The target was an inner membrane protein of the DUF1819 family from Desulfovibrionales, or possibly one domain of it. Its binding site spanned several helices and adjoining loops, where nonpolar patches lay among many arginines and lysines.

Target sequence: MVLRSAEFRQPEKYYSQHHLQGTSVPEPRFNGEIVAGSLMVNESRKIADLLLQGLDEKAFYAALLMDNVLQKRSPATTRRQSKLIRNRLLPLHEDFWIMIRDGSHEQAVQTLLAAAIMHSRILGDFIRNVVNLQLKTFQSQVTYREWDAYFEECKQIDPTVVEWSDSTIKKIRQVVFRILAEAKIIDSTRNLKIIHFSLLPEVKNLLDNDALRYTRECLEAIQ

Starting design, a 63-residue minibinder: DDDDEDDLLFGDNAPDNAVDDARFEAVMREFAAFARRNGGATQDDLVDYLRRWWFAPDDDYRR

A model of the two together, with the target as the first chain:
């Protein structure tokens, strides 16, 4: 009997849930949920605090909707942002949530970048394969040209990506480049200049876990 | 400008909000009718009414 407990389950369970559904359809590699938001540092600190409170699911959305913890005017914004942030953070150990809630801005940014990579392989693969290649070939920028070529490759890897609308694809591209700018991998979404990225020691320590190998590899590729 | 792009994509001014906020308002009208019929309602009643809206599938990114 093969033991299913050989892996750290919490992060990989969320990564691999699609391919364990027992269907004849290939599991998607990419999900489009990243379209819903960038790192959202301030909102993510508030969601991390709710997670640290140990609220059940009903109490969680009650806090967001009744107490308006994110301080949004639109319930749709609250639902969209909190759902994405919760999906990024929930699979992570509570030490991540503490870092996001209590850390410096830079610590929170890098921890949220790691969470976003773990949640969305379209972001992680772009960093590991495309940004990394630009660095290794001494290119000063990563632009929408590299993104477009990369996205065509994503369709080959995961046929379900073909179903994404042009509007969704454009929004995801904007989010990915926004995240790169927030994380100081590029200088801005206007210039797209690749700048030196270095993991903070505290964040590197959080990533020292076999279940986070993919995320760690993505970030180490551009150091 | 980057903050403006975030606001247009994800924030309170995002165009995707219109349909979802309208659905939220419809639930709030149903809740108000419930509260009127029953001579009041609790916060827990409201949370229960909003559950369906809160957990509705988010497939629209493919469209």
């Amino acid at each position: 009997m093969v033991l299913r407990s050989a892996e750290f389950r919490q992060p990989e369970k969320y990564y691999s849930q699609h391919h364990l559904q027992g269907t004849s359809v290939p599991e998607p590699r990419f999900n489009g949920e990243i379209v819903a938001g960038s790192l959202m540092v301030n909102e993510s600190r508030k969601i991390a605090d709710l997670l640290l409170q140990g609220l059940d699911e009903k109490a969680f959305y009650a806090a967001l909707l009744m107490d308006n913890v994110l301080q949004k005017r639109s319930p749709a914004t609250t639902r969209r942002q909190s759902k994405l942030i919760r999906n990024r953070l929930l699979p992570l150990h509570e030490d991540f949530w503490i870092m996001i809630r209590d850390g410096s801005h830079e610590q929170a940014v890098q921890t949220l970048l790691a969470a976003a990579i773990m949640h969305s392989r379209i972001l992680g693969d772009f960093i590991r394969n495309v940004v990394n290649l630009q660095l290794k070939t001494f290119q000063s920028q990563v632009t929408y040209r590299e993104w477009d070529a990369y996205f065509e490759e994503c369709k080959q890897i995961d046929p379900t990506v073909v179903e994404w609308s042009d509007s969704t694809i454009k929004k995801i591209r904007q989010v990915v480049f926004r995240i790169l700018a927030e994380a100081k991998i590029i200088d801005s979404t206007r210039n797209l200049k690749i700048i030196h990225f270095s993991l903070l020691p505290e964040v590197k320590n959080l990533l020292d876990n076999d279940a986070l190998r993919y995320t760690r590899e993505c970030l180490e590729a551009i150091q | 400008d980057d903050d403006d792009e975030d606001d247009l994509l994800f924030g309170d001014n995002a165009p995707d909000n219109a349909v979802d906020d309208a659905r939220f308002e419809a639930v709030m009208r149903e809740f108000a009718a419930f509260a009127r019929r029953n001579g009041g309602a609790t916060q827990d009643d409201l949370v229960d009414y909003l559950r369906r809206w809160w957990f509705a599938p988010d497939d629209d990114y493919r469209r």

All structures and binding outcomes described here were computed, and none was measured. Each step altered the reference, meaning the best design so far, which was initially the starting design.

The first change was F10M, in a binder loop where phenylalanine lay against target V35, A36, G37 and V175. Benchmarked against the reference, the variant ranked lower for predicted binding. Methionine kept only the contact with V175, suggesting that this patch needed the breadth of a ring.

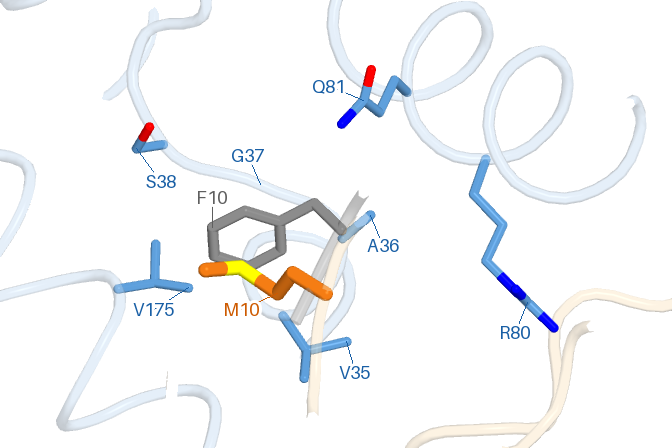
F10M beside target V35, A36, G37 and V175, with the old side chain gray, the new one orange and target residues blue. Here and below, any dashes link polar atoms that lie close in one sampled model; the text counts only contacts that most of the models share.

L50A shortened a leucine in the binder's third helix that rested on target L65. The bottom line was much poorer predicted binding. Alanine still touched L65, but nearby binder V47 lost its hold on target Y61. A longer side chain may have helped to seat this helix.

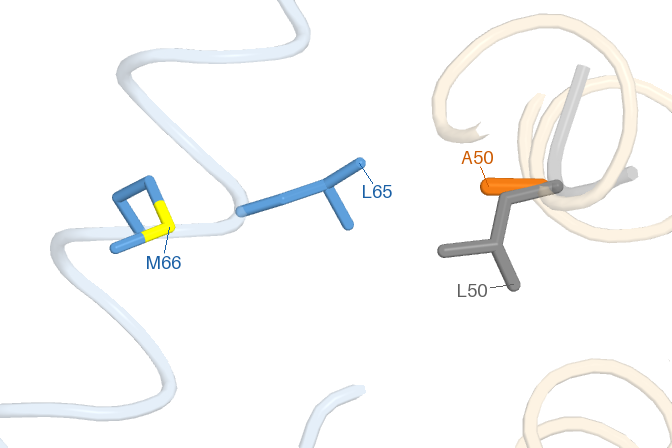
L50A with target L65 and M66.

Y61Q replaced a tyrosine in the binder's tail that nestled against target G32, W164 and T168. With it applied, binding was predicted to be greatly reduced. Glutamine found no lasting partner, and binder R62 lost its backbone hydrogen bond to target S165. The tail probably relied on nonpolar packing for anchorage.

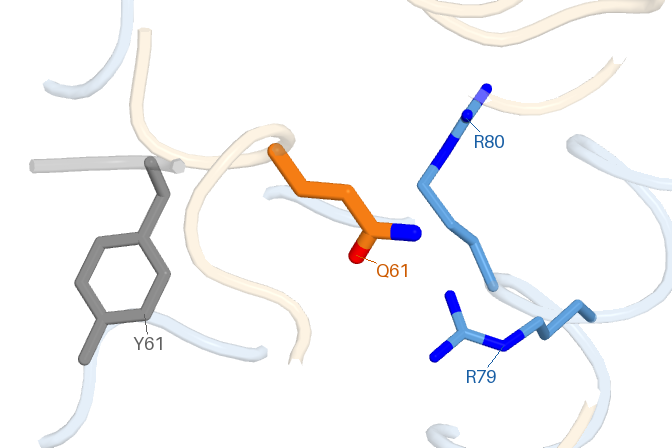
Y61Q, with the old binder laid onto the new pose and target R79 and R80 drawn.

F24S exchanged a phenylalanine in the binder's second helix, which covered target P75, for a small polar residue. Carrying it, the binder was severely impaired in predicted binding relative to the reference. No reliable pose emerged, so the loss of ring-on-proline packing remained only a plausible explanation.

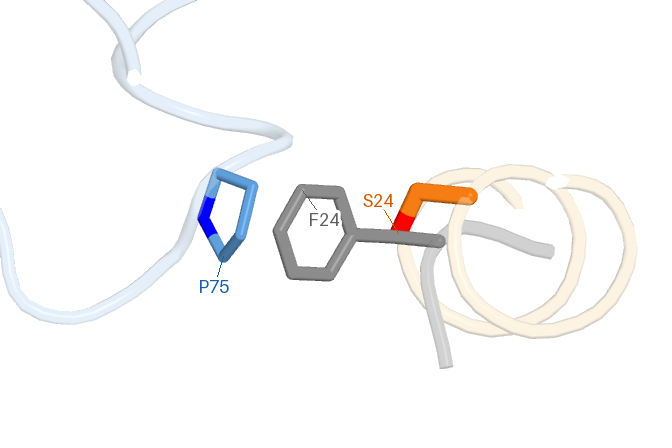
F24S with target P75.

F24I put a branched hydrocarbon in place of the same ring over target P75. The computed binding outlook was strongly negative. Isoleucine still met P75, so the contacts did not explain the drop, although its shape may have fitted less well.

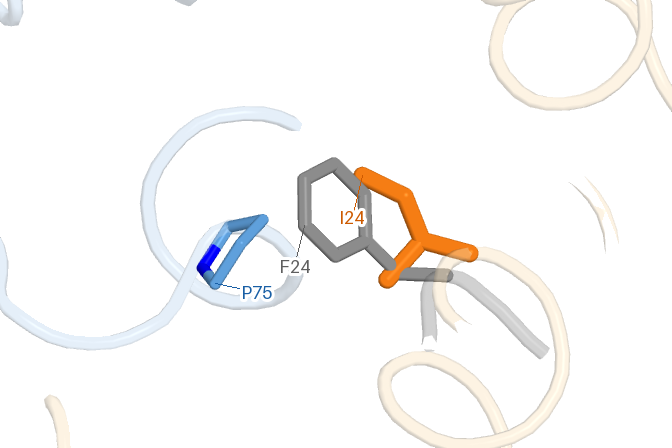
F24I with target P75.

D12N neutralized a binder loop aspartate that formed a salt bridge with target R73 and hydrogen bonds to T77 and the backbone of R73 and S74. Against the reference, the variant ranked lower for predicted binding. Asparagine kept the bonds to the target backbone but lost the salt bridge and the bond to T77, which suggested that the carboxylate itself mattered.

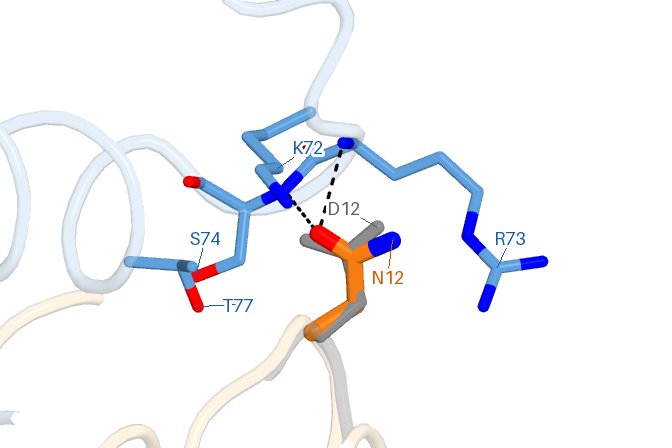
D12N with target K72, R73, S74 and T77.

N17S shortened an asparagine in the binder's second helix that hydrogen-bonded to target S74, T77 and R80. The prediction came down to far poorer binding. Serine merely grazed target A76 and R80. Its hydroxyl was probably too short to replace an amide that could donate and accept bonds in several directions.

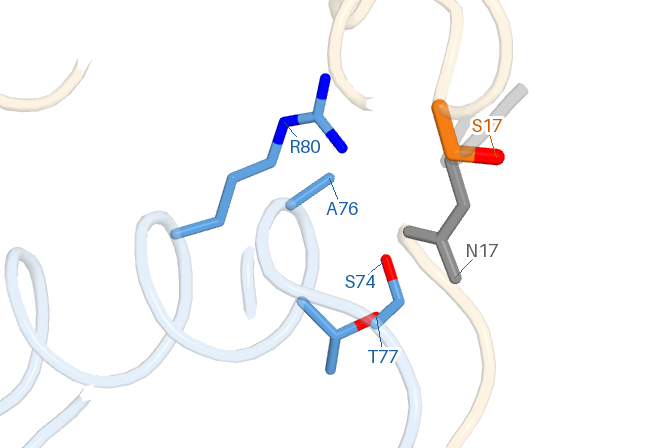
N17S with target S74, A76, T77 and R80.

Y61V returned to the binder tyrosine lying on target G32, W164 and T168. With this change, modelled binding was reduced. Valine retained all three partners, and its backbone bonded to target S165 while that of binder R62 let go. A small nonpolar group could apparently occupy the patch without matching the larger ring.

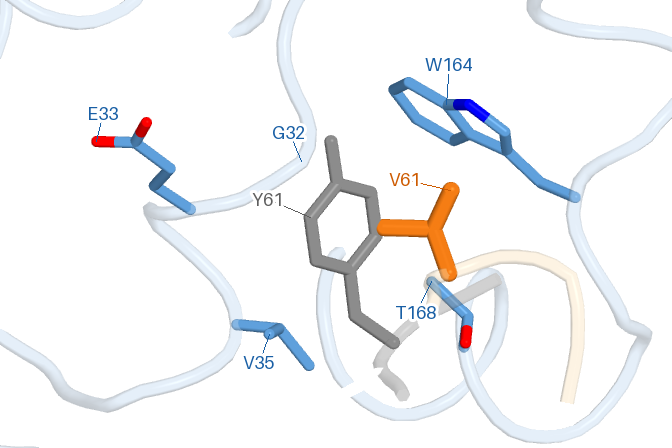
Y61V with target G32, W164 and T168.

G11L added a side chain to a binder loop glycine whose backbone bonded to target T77 and R80. Carrying leucine, the binder was impaired in predicted binding. The new residue pressed against target T77 and Q81, but both backbone bonds disappeared and the binder shifted. The loop probably ran too close to the target to accommodate such bulk.

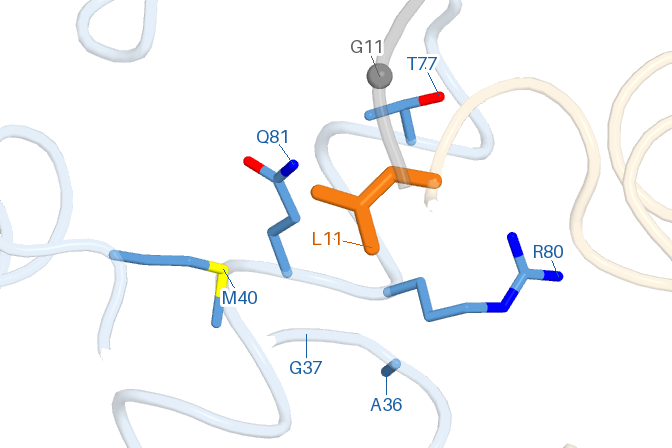
G11L with target T77, R80 and Q81.

D44M replaced an aspartate in the binder's third helix that paired with target K58. The computed outlook was about neutral, and the change was not kept. Methionine made no stable target contact. The salt bridge seemed dispensable, perhaps because binder D48 also paired with K58.

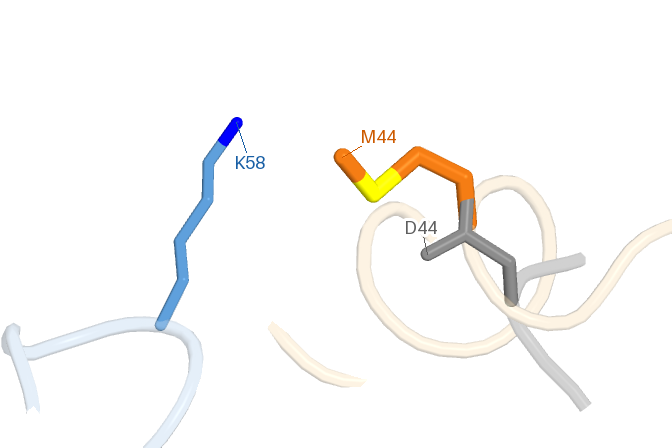
D44M with target K58.

W54E put an acid in place of the binder's third-helix tryptophan that lay among target Y61, L64, L65 and R79. Set against the reference, the variant ranked far lower for predicted binding. Glutamate formed a salt bridge with target K58, and the pose moved. The new ion pair apparently could not repay the loss of broad aromatic packing.

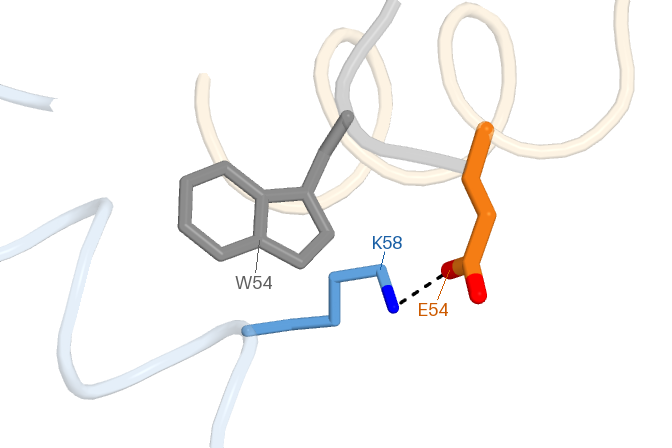
W54E with target K58, the old binder laid onto the new pose.

N17K introduced a long, positive side chain where the binder's asparagine linked target S74, T77 and R80. The net result was poorer predicted binding. Lysine only brushed target S74, A76 and T77, and binder F10 and G11 each lost a backbone bond. Like serine, it seemed unable to reproduce the amide's bonding geometry.

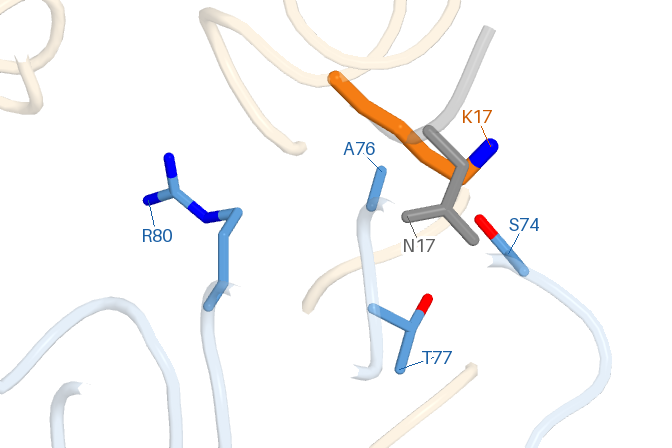
N17K with target S74, A76, T77 and R80.

F24M substituted a flexible chain for the binder's ring on target P75. With methionine in place, binding was expected to be reduced. The P75 contact survived, and the penalty was smaller than for serine or isoleucine. Methionine may have conformed to the proline well enough to imitate a flat aromatic face in part.

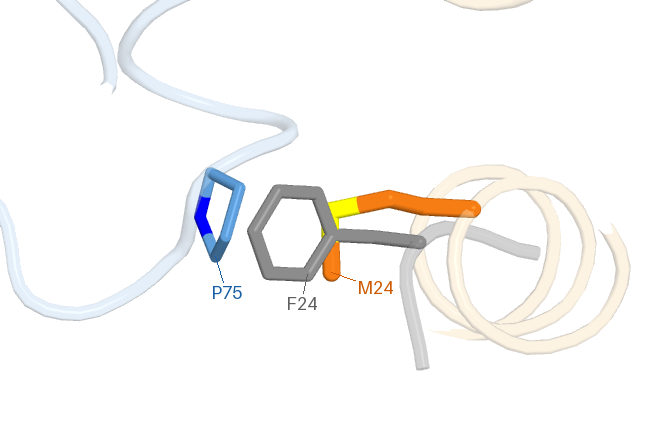
F24M with target P75.

L50Q gave the binder a polar residue in place of the leucine touching target L65. Carrying it, the binder was essentially unchanged in predicted binding, and the reference stood. Glutamine still lay against L65. Taken with the alanine result, this suggested that size mattered more here than strict hydrophobicity.

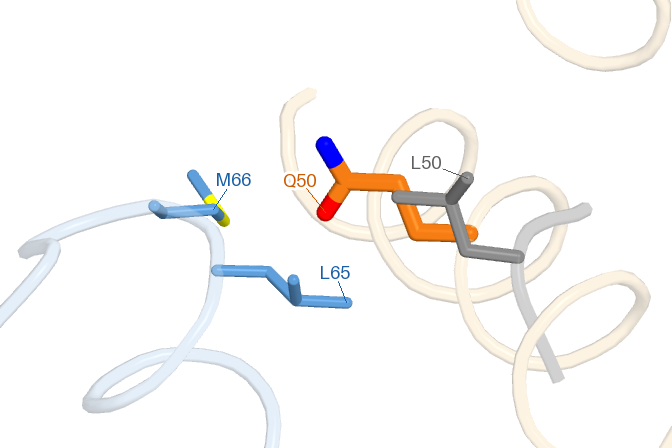
L50Q with target L65 and M66.

A56M enlarged a binder loop alanine whose backbone bonded to target R79. The modelled outlook was roughly neutral, so alanine stayed. Methionine preserved the bond, as might be expected of a contact made through the main chain.

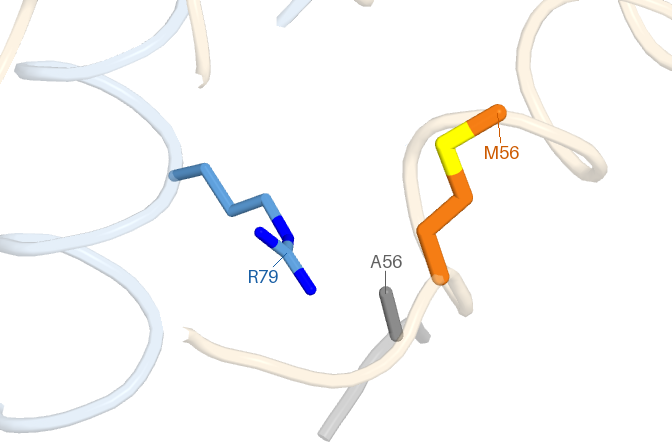
A56M with target R79.

A14N placed an amide on a binder loop residue that only skimmed target R80. Benchmarked against the reference, still the starting design, the variant ranked higher for predicted binding and became the new reference. Asparagine itself touched target R80 and K171 only lightly. Elsewhere, binder F10, D21 and L50 gained packing with target S38, S74 and M66, respectively, while binder F10 and G11 lost backbone bonds to R80. The interface may have settled differently, but the contacts offered no clear cause.

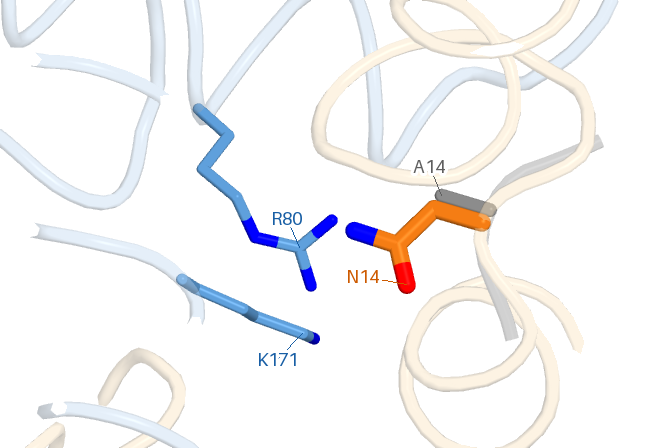
A14N with target R80 and K171.

W54Y was made on the reference carrying A14N, in which the binder's tryptophan contacted target F60, Y61, L64, L65, R79 and K83. The bottom line was improved predicted binding, and the change was kept. Tyrosine retained all those partners except F60 and added hydrogen bonds to target S82 and the backbone of K83. Binder R51 also gained a salt bridge with target E57. Unlike glutamate, tyrosine probably satisfied both the nonpolar surface and its polar edge.

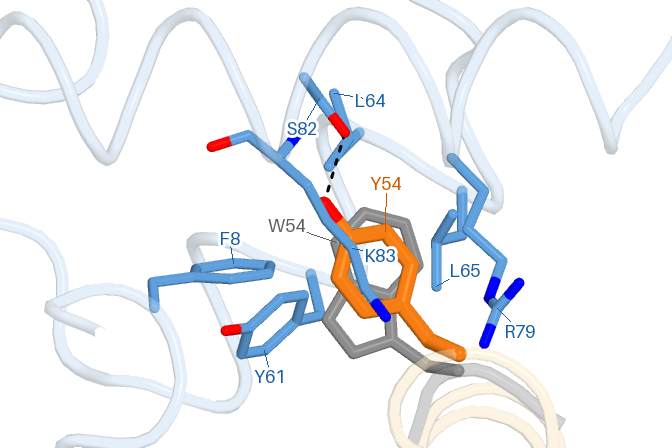
W54Y with target Y61, L64, L65, R79, S82 and K83.

The best design overall was A14N/W54Y, which had a confidently modelled interface and ranked far above the start for predicted binding.

Final sequence: DDDDEDDLLFGDNNPDNAVDDARFEAVMREFAAFARRNGGATQDDLVDYLRRWYFAPDDDYRR

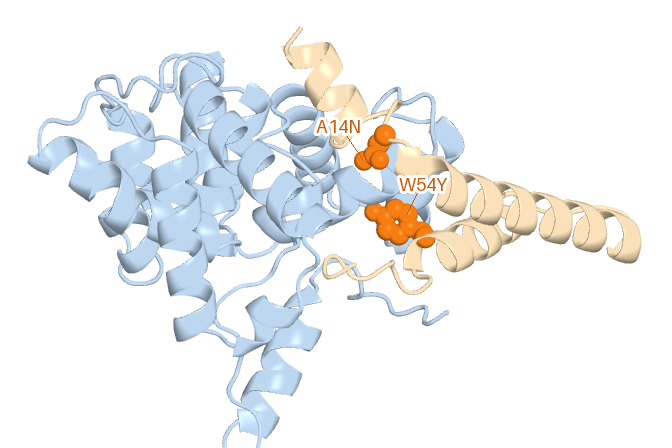
The whole final complex, with the target pale blue, the binder pale orange and the changed side chains N14 and Y54 as orange spheres.

Against this target, the predictions favored aromatic side chains on separate nonpolar patches: binder F10 beside target A36 and G37, binder F24 over target P75, binder Y61 against target G32 and W164, and binder Y54 by target L64 and L65, where its hydroxyl could also reach S82. Between these anchors they favored a precise polar network, with binder D12 supplying a negative charge for target R73 and binder N17 an amide for target S74, T77 and R80. In the binder's adjoining loop, glycine was preferred to leucine at position 11 and, for less evident reasons, asparagine to alanine at 14.

Binder position 50 accepted either leucine or glutamine, and positions 44 and 56 tolerated methionine without gain. The predictions argued against trading the aromatic anchors for aliphatic or polar chains, neutralizing D12, replacing the amide at 17, crowding position 11 or trimming position 50 to alanine.